Side-chain replacements in a minibinder against RecF

The target was DNA replication and repair protein RecF: MTILNLHVENLRNLAAVTIEPDARLNHLYGSNGAGKTSVLEAISVLSRGRSFRTPHASELTGPEERAFRVFAQIRDPGGTEHRIGLERSSSHWRGRIDGSDVRQLSQLSKLLPLVVLEPDSHLLVSGPPDTRRRFLDWGMFHVERGFLEEWRAFSRALKQRNSALRAQHEDVLDSVDDVLARHGMRLDAMRKAHADQLSGKIDAALDALKARIQRVELSYLPGWKGESYAEALVARRSRDLDRGNTGVGPHRADLGIVCDGVTARTVLSRGEQKALAAAMLVTQAELMKEHGQQPVLLLDDLASEFDREHFDAVLTHVLSLGGQAWVTGTEKTPLNTPHSVFHVEQGAVQELV

The starting design was a 90-residue minibinder: MDTKEIIEDALELLLSGNVFVMYFKYLKYVKPELKEEFKEFAEEIDQLYENDPDYDPFFNPDSDELETPPNVKKEIRKKRKLLESFFPKD

Here is the predicted structure of the unmutated complex.
């Protein structure tokens, strides 16, 4: 997927910005707070309905504005072009594809696969399980048919089970648990298969990024003990009734990260965690490519995260995937691949010749 | 249990998003010949929540609020007489 034109209105300090990016590589530079990351956030909003820094539209909307808007012209790998747009406020959104309103954000998101490497990406390794669950789920959204359907069905059944627990509706729990377990087991199976594919590729990705980390294993850790989720729900029911929530299931799952048999976050430095997170994200992009997708790659503040050797290794590997890349930094960085350069200052974006 | 009480509680469960709870709680009181239709009714209401453009917790966590969307509430209230038809009159 290639962005041919990007227009942003009222997003943070971006009052009205139009960018005609290069099809392969785009470098944005400027001082901190100039708006570089806000341009990448606009792309994230078109792709995911939200920023990689915040899920909340009110935190993205410009001062004294009620809504922000992002529009793009995009080209798929087959050469078909689309015009896509999203207007967001704290209480509402409106999406369009080729002049027609969309009913769900998933319709926009399917058109624009995205992978984001940013300064907080090391939290993929060291952060809470929710960060790793979202990483898995975003990867599967683009590659696994039926994933979003099962995720939504599980989420709704979970919400209703928790309501039944709080209201002490014990007489319906066998039936509600059957619905929850059916969707939960399907979601679990998808996550496990996806984690296994990532684990099979991760060491090659680390080598390509010139990271000195070896024998990494990624293992899906289901959020219950034993084979049957239905049995785990029954076994836990008394405690769940006391707490008013569901203590076991896919919403309690994690992705285990082990280096040579030892938990990665206990043995890896901050710099090594950044390298491993980059490898995980690049592996996710590789898997998307294997499924006929071509993600856009956003590399926020890459030069501050990596020395020049690793910077060049990351960028070279990302470009080898065949998609469009966007790189930001505080300074103009010489790049060995043909690219466009944009200077960002006080919310204004200007292409340099 | 009084049929009026069943209908009021079932409607409140539907309006609060507790569609599966409503279905499993009241299925045993449904006219035997209408049990499949009652299942289809519950599935239709669940689809109102699933297909609401403002309900999208995967992409927008704010959309997973406790409040039922106004359009969903309106559609559920329109179905009160259909809901009543599933249960024997007292």
């Amino acid at each position: 997927m290639t962005i041919l034109n990007l227009h942003v209105e009222n997003l943070r300090n971006l009052a009205a910005v139009t960018i005609e990016p290069d099809a392969r590589l785009n470098h944005l530079y400027g001082s901190n707070g100039a708006g570089k990351t806000s341009v990448l956030e606009a792309i994230s909003v078109l792709s995911r309905g939200r920023s990689f820094r915040t899920p909340h539209a009110s935190e993205l909307t410009g001062p004294e504005e009620r809504a922000f808007r992002v529009f793009a012209q995009i080209r798929d790998p087959g050469g078909t072009e689309h015009r896509i747009g999203l207007e967001r406020s704290s209480s509402h959104w409106r999406g369009r594809i080729d002049g027609s309103d969309v009913r769900q954000l998933s319709q926009l998101s399917k058109l624009l696969p995205l992978v984001v490497l940013e300064p907080d990406s090391h939290l993929l390794v060291s952060g809470p399980p929710d960060t790793r669950r979202r990483f898995l789920d975003w990867g599967m959204f683009h590659v696994e048919r039926g994933f979003l359907e099962e995720w939504r069905a599980f989420s709704r059944a979970l919400k209703q089970r928790n309501s039944a627990l709080r209201a002490q509706h014990e007489d319906v729990l066998d039936s509600v648990d059957d619905v929850l377990a059916r969707h939960g087991m399907r979601l679990d199976a998808m996550r496990k298969a996806h984690a296994d594919q990532l684990s099979g590729k991760i060491d090659a990705a680390l080598d390509a990024l010139k990271a000195r980390i070896q024998r990494v294993e990624l293992s899906y850790l289901p959020g219950w003990k034993g084979e049957s989720y239905a049995e785990a729900l029954v076994a836990r029911r008394s405690r769940d009734l006391d707490r008013g929530n569901t203590g076991v299931g896919p919403h309690r799952a994690d992705l285990g990260i082990v280096c040579d048999g030892v938990t990665a976050r206990t043995v890896l430095s901050r710099g090594e965690q950044k390298a491993l997170a980059a490898a995980m994200l690049v592996t996710q992009a590789e898997l998307m490519k294997e499924h006929g997708q071509q993600p856009v790659l956003l590399l926020d503040d890459l030069a501050s995260e990596f020395d020049r050797e690793h910077f060049d290794a990351v960028l070279t590997h990302v470009l080898s995937l065949g998609g469009q890349a966007w790189v930001t930094g505080t300074e103009k960085t010489p790049l060995n691949t043909p690219h466009s350069v944009f200077h960002v200052e006080q919310g204004a974006v200007q292409e340099l010749v | 249990m009084d049929t009026k009480e069943i209908i009021e509680d079932a409607l409140e469960l539907l309006l609060s998003g507790n569609v599966f709870v409503m279905y499993f709680k009241y299925l045993k009181y449904v006219k035997p010949e209408l049990k499949e239709e009652f299942k289809e009714f519950a599935e239709e209401i669940d689809q109102l929540y699933e297909n609401d453009p403002d309900y999208d917790p995967f992409f927008n966590p704010d959309s997973d609020e406790l409040e039922t969307p106004p359009n969903v509430k309106k559609e559920i209230r329109k179905k009160r007489k259909l809901l009543e038809s599933f249960f024997p009159k007292d």

All structures and changes in binding described here came from computation, not from measurement.

1. The first round made two replacements in a binder loop, P57W+F59V. P57 had rested against the target's W151, and F59 against its L105, S106, S109, W138 and F141. The variant scored far below the start, which remained the running best. No reliable bound arrangement emerged. Valine may have been too small for the phenylalanine's site, or tryptophan too bulky for the proline's, but their effects could not be separated.

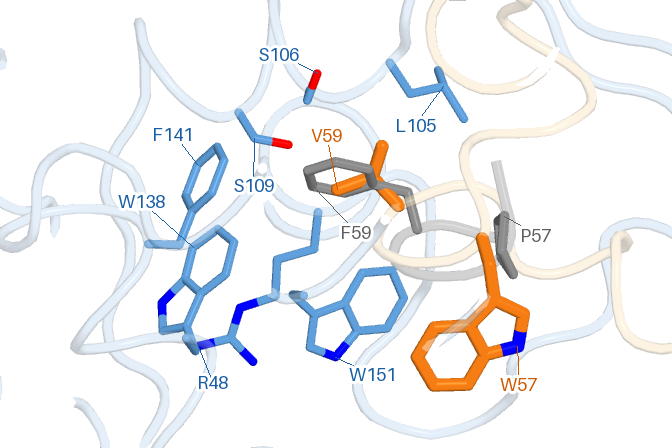
P57W+F59V near target L105, W138, F141 and W151, with old side chains gray, new ones orange and target residues blue. The close-ups each come from a single predicted structure, whose polar contacts are dashed; only those that persist from model to model count as bonds in the text.

2. Next came V21Q+F24L in the binder's second helix. V21 had only grazed the target, while F24 lay against target V172, S175, V176 and V179. Computed binding went down sharply, and the pair was dropped. The binder could not be placed with confidence. Leucine perhaps covered that valine-rich patch less well, although the glutamine could also have been responsible.

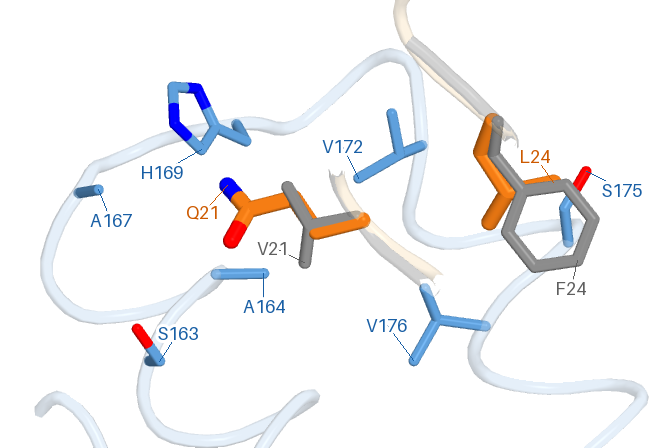
V21Q+F24L, laid onto the earlier design's pose, near target H169, V172, S175 and V176.

3. V19P+D46E changed the second and third helices. The backbone of V19 had hydrogen-bonded to target Q160, and D46 had formed a salt bridge with target R156. This design scored far above the start and became the running best. P19 now leaned on Q160, while E46 kept the salt bridge, lay along R156 and hydrogen-bonded to Q160. Binder G17 and V21 gained contacts with the same two residues, though E50 lost its salt bridge to R156 and F20 its contact with target A157. Glutamate's longer reach and proline's rigidity may both have helped; neither was tried alone.

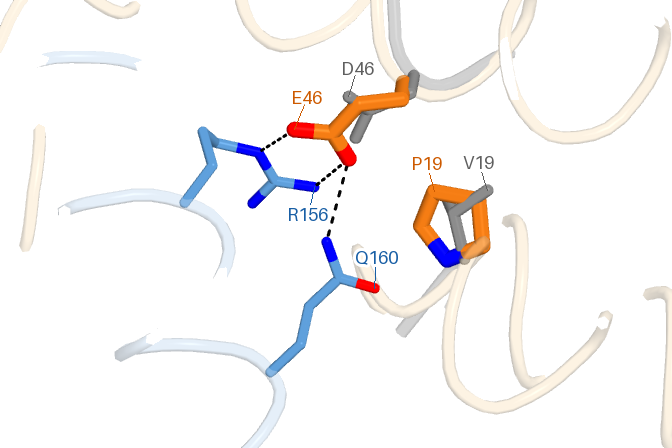
V19P+D46E beside target R156 and Q160.

4. Y55Q replaced a loop tyrosine that had lain against target R156. Computed binding went down, so the tyrosine stayed. Glutamine found no lasting contact, and binder P53, F59 and P61 lost contacts with target W93, L148 and P55, respectively. The ring probably both covered the arginine and braced the surrounding loop.

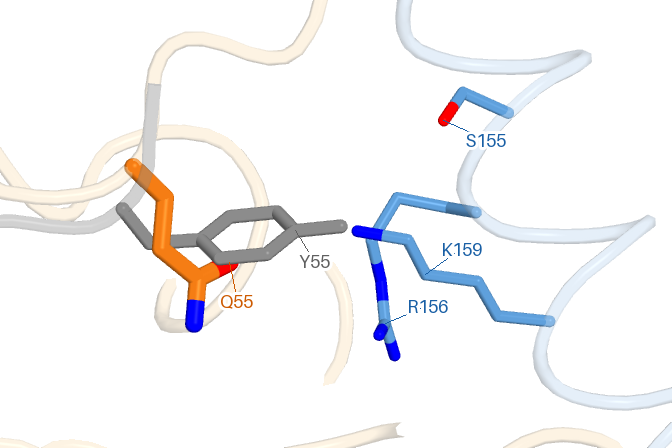
Y55Q beside target S155, R156 and K159.

5. In the same loop, F58Q replaced a ring nestled among target D137, W138, F141, F147, L148 and W151. It scored below the running best and was set aside. Glutamine touched only W151, with a hydrogen bond, and binder P53 and F59 also lost contacts. A polar amide was apparently a poor substitute for a ring in this largely aromatic pocket.

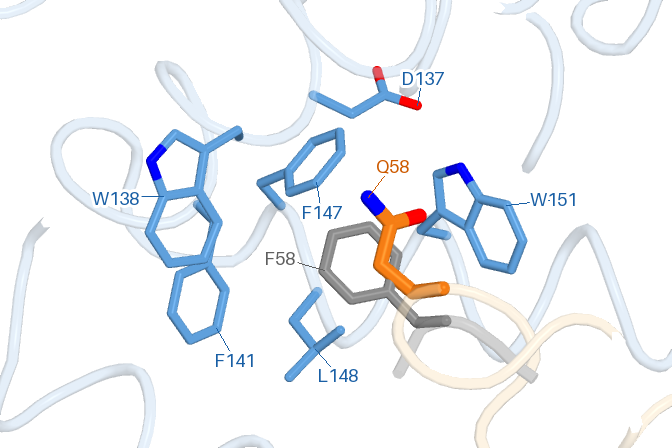
F58Q among target D137, W138, F141, F147, L148 and W151.

6. L82K lay in the fourth helix, where the leucine had made no persistent contact with the target. Computed binding went up, and K82 was carried forward. The lysine made no such contact either, so the interface did not explain the gain. A charged side chain may simply have suited that part of the binder's surface.

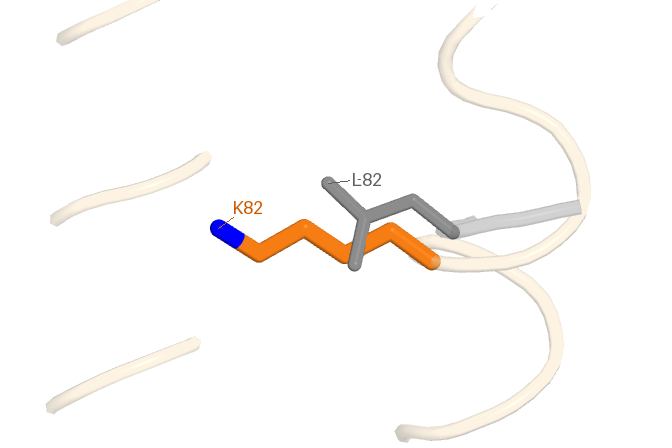
L82K, with no target residue close enough to be drawn.

7. N18K replaced a loop asparagine that had hydrogen-bonded to target S163. The result was a large drop in computed binding, and N18 was retained. Lysine had no steady partner. Binder P19 and F20 lost their packing against target Q160 and V179, respectively, although P61 gained contact with target R134. The short amide likely anchored this stretch in a way that a long, charged chain could not.

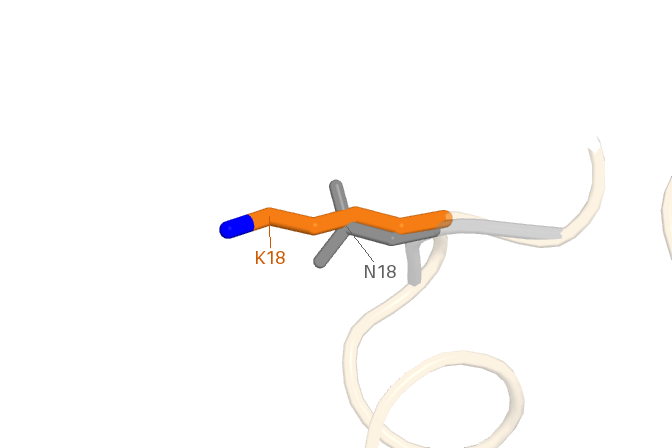
N18K, with the old binder laid onto the new pose and no target residue near enough to be drawn.

8. In the third helix, E50I replaced a glutamate that touched target R156 but had lost its salt bridge in round 3. The variant scored above the running best and took its place. Isoleucine touched the same arginine. With binder E46 supplying the opposite charge, a nonpolar group may have better suited the hydrocarbon part of R156.

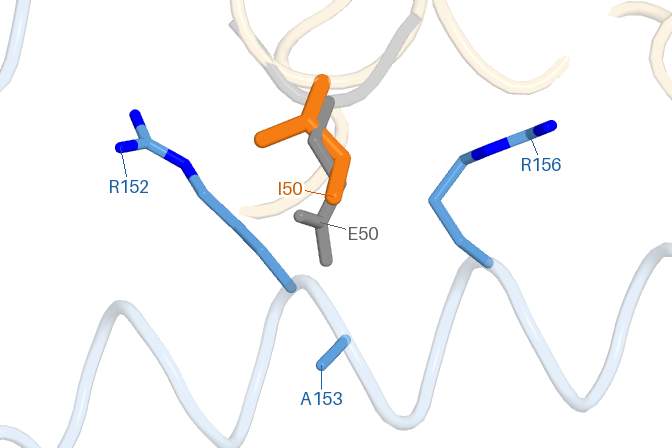
E50I beside target R152, A153 and R156.

9. One position earlier, Y49F removed the hydroxyl from another ring resting on target R156. Computed binding was essentially unchanged, and the running best kept Y49. Phenylalanine preserved that contact, although binder F59 lost touch with target L148. The hydroxyl therefore seemed to contribute little.

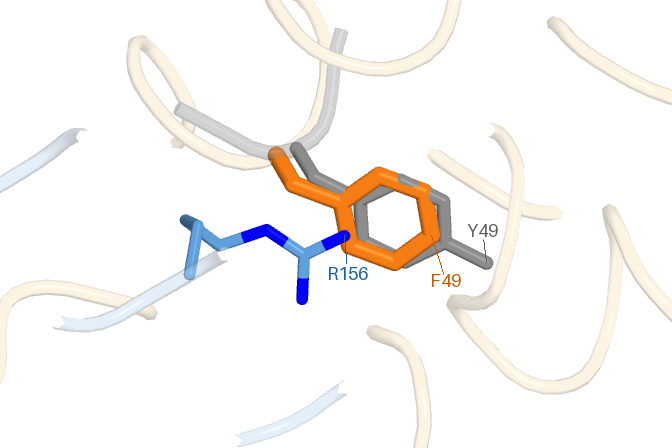
Y49F beside target R156.

10. This round combined F20L+N51D, in the second and third helices. F20 had touched target Q160 and V179, with a backbone hydrogen bond to Q160, while N51 only brushed target Q104. The pair scored about level with the running best and was not adopted. Leucine kept the backbone bond and met target V176 and V179, and D51 remained peripheral. Binder F59 and P61 lost contacts with target L148 and P55. Another hydrophobic residue seemed acceptable at position 20, unless the two replacements offset each other.

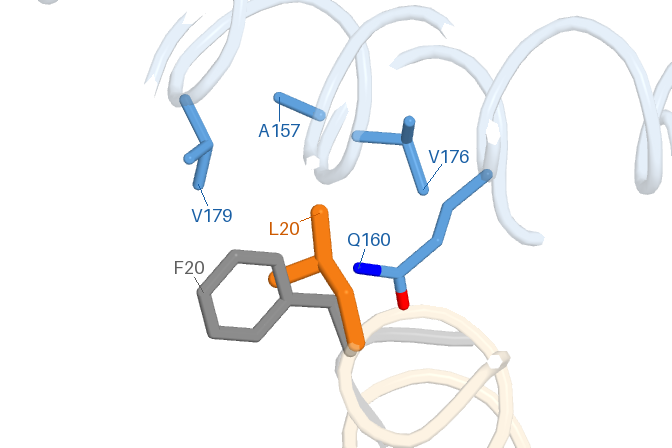
F20L beside target A157, Q160, V176 and V179.

11. F20K then replaced the same phenylalanine, against target Q160 and V179, on its own. Computed binding went down, leaving F20 in place. Lysine kept both partners and the backbone bond, so the contacts alone did not account for the decline. The cost of placing a charge beside valine was a plausible cause, consistent with the apparent tolerance for leucine.

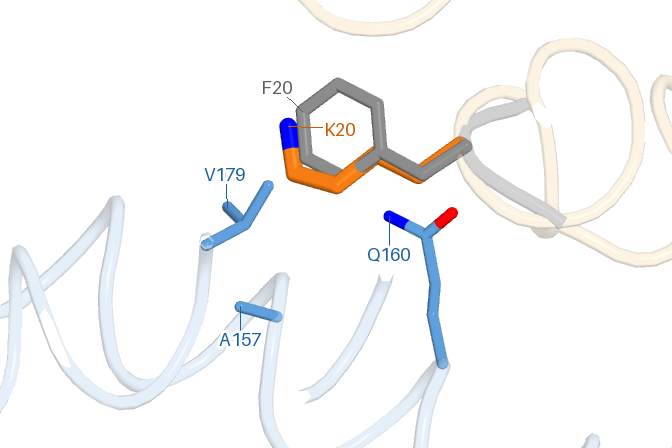
F20K beside target A157, Q160 and V179.

12. Q47G removed a third-helix side chain with no lasting target contact. The design scored about the same as the running best, which retained Q47. Glycine did not engage the target either, and its tendency to loosen helices had no evident cost here.

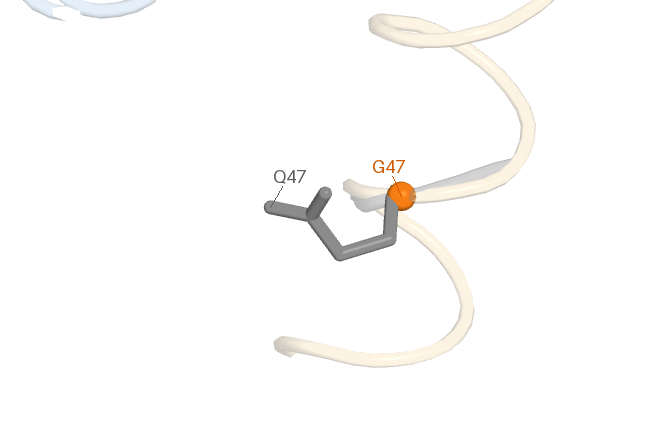
Q47G, with no target residue close enough to be shown.

13. Next door, E46H replaced the glutamate that formed a salt bridge with target R156 and a hydrogen bond with target Q160. It scored far below the running best and was discarded. Histidine still touched R156 but made neither polar interaction. This suggested that the position depended on a negative group able to reach both partners.

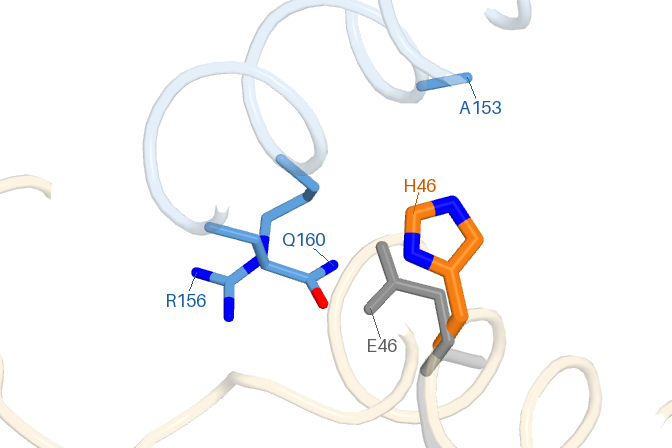
E46H beside target A153, R156 and Q160.

14. P53F replaced a loop proline whose backbone had hydrogen-bonded to target W93. Computed binding went down, and the proline was kept. Phenylalanine lay against target W93 and L105, and binder N51 gained a hydrogen bond to target Q104. However, the backbone bond to W93 disappeared, as did binder D64's backbone bond to target K159 and F59's contact with target L148. Proline's shaping of the loop probably mattered more than the added packing.

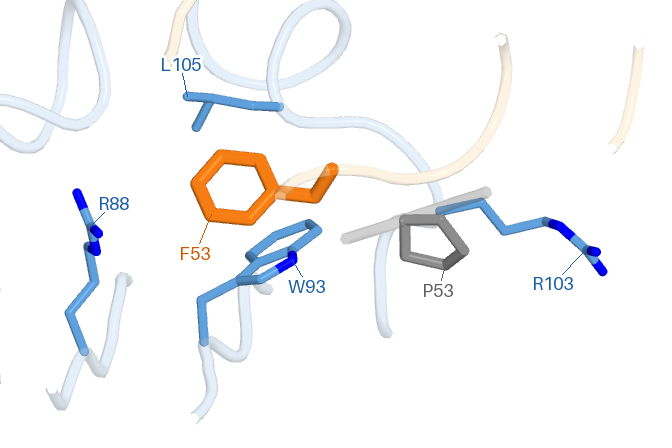
P53F among target R88, W93, R103 and L105.

The best design overall came from round 8, carried V19P+D46E+E50I+L82K, and scored far above the start with a confidently predicted interface: MDTKEIIEDALELLLSGNPFVMYFKYLKYVKPELKEEFKEFAEEIEQLYINDPDYDPFFNPDSDELETPPNVKKEIRKKRKKLESFFPKD

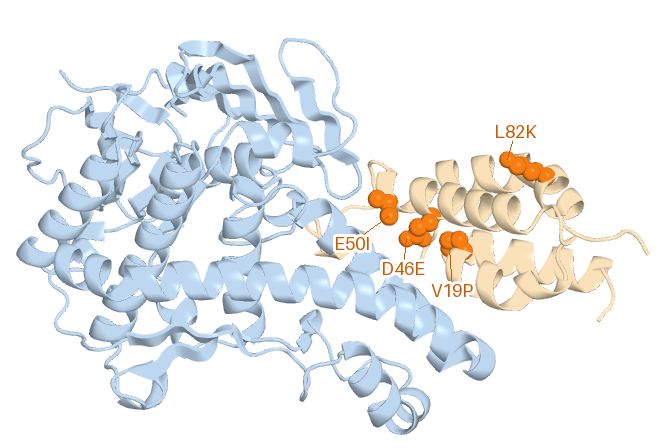
The whole final complex, with the target pale blue, the binder pale orange and the side chains of V19P+D46E+E50I+L82K as orange spheres.

Against RecF, the predictions favored a polar center flanked by hydrophobic contacts. At the center, they favored glutamate at binder position 46 to link target R156 and Q160, aromatic rings at 49 and 55, and nonpolar isoleucine at 50 against that arginine. Asparagine at binder position 18 suited target S163, and proline at 19 fitted against Q160, though its separate contribution was unknown.

On one flank, the favored design set F58 and F59 against the target's aromatic patch around W138 and F141. On the other, it set F24 and a hydrophobic residue at 20 against the valine-rich patch around target V179. The evidence for F24 and F59 came only from contacts and paired replacements. Away from the interface, lysine was preferred to leucine at binder position 82. The predictions argued against lysine at 18 or 20, histidine at 46, glutamine in place of the loop's rings, and a bulky replacement for P53 or, less certainly, P57.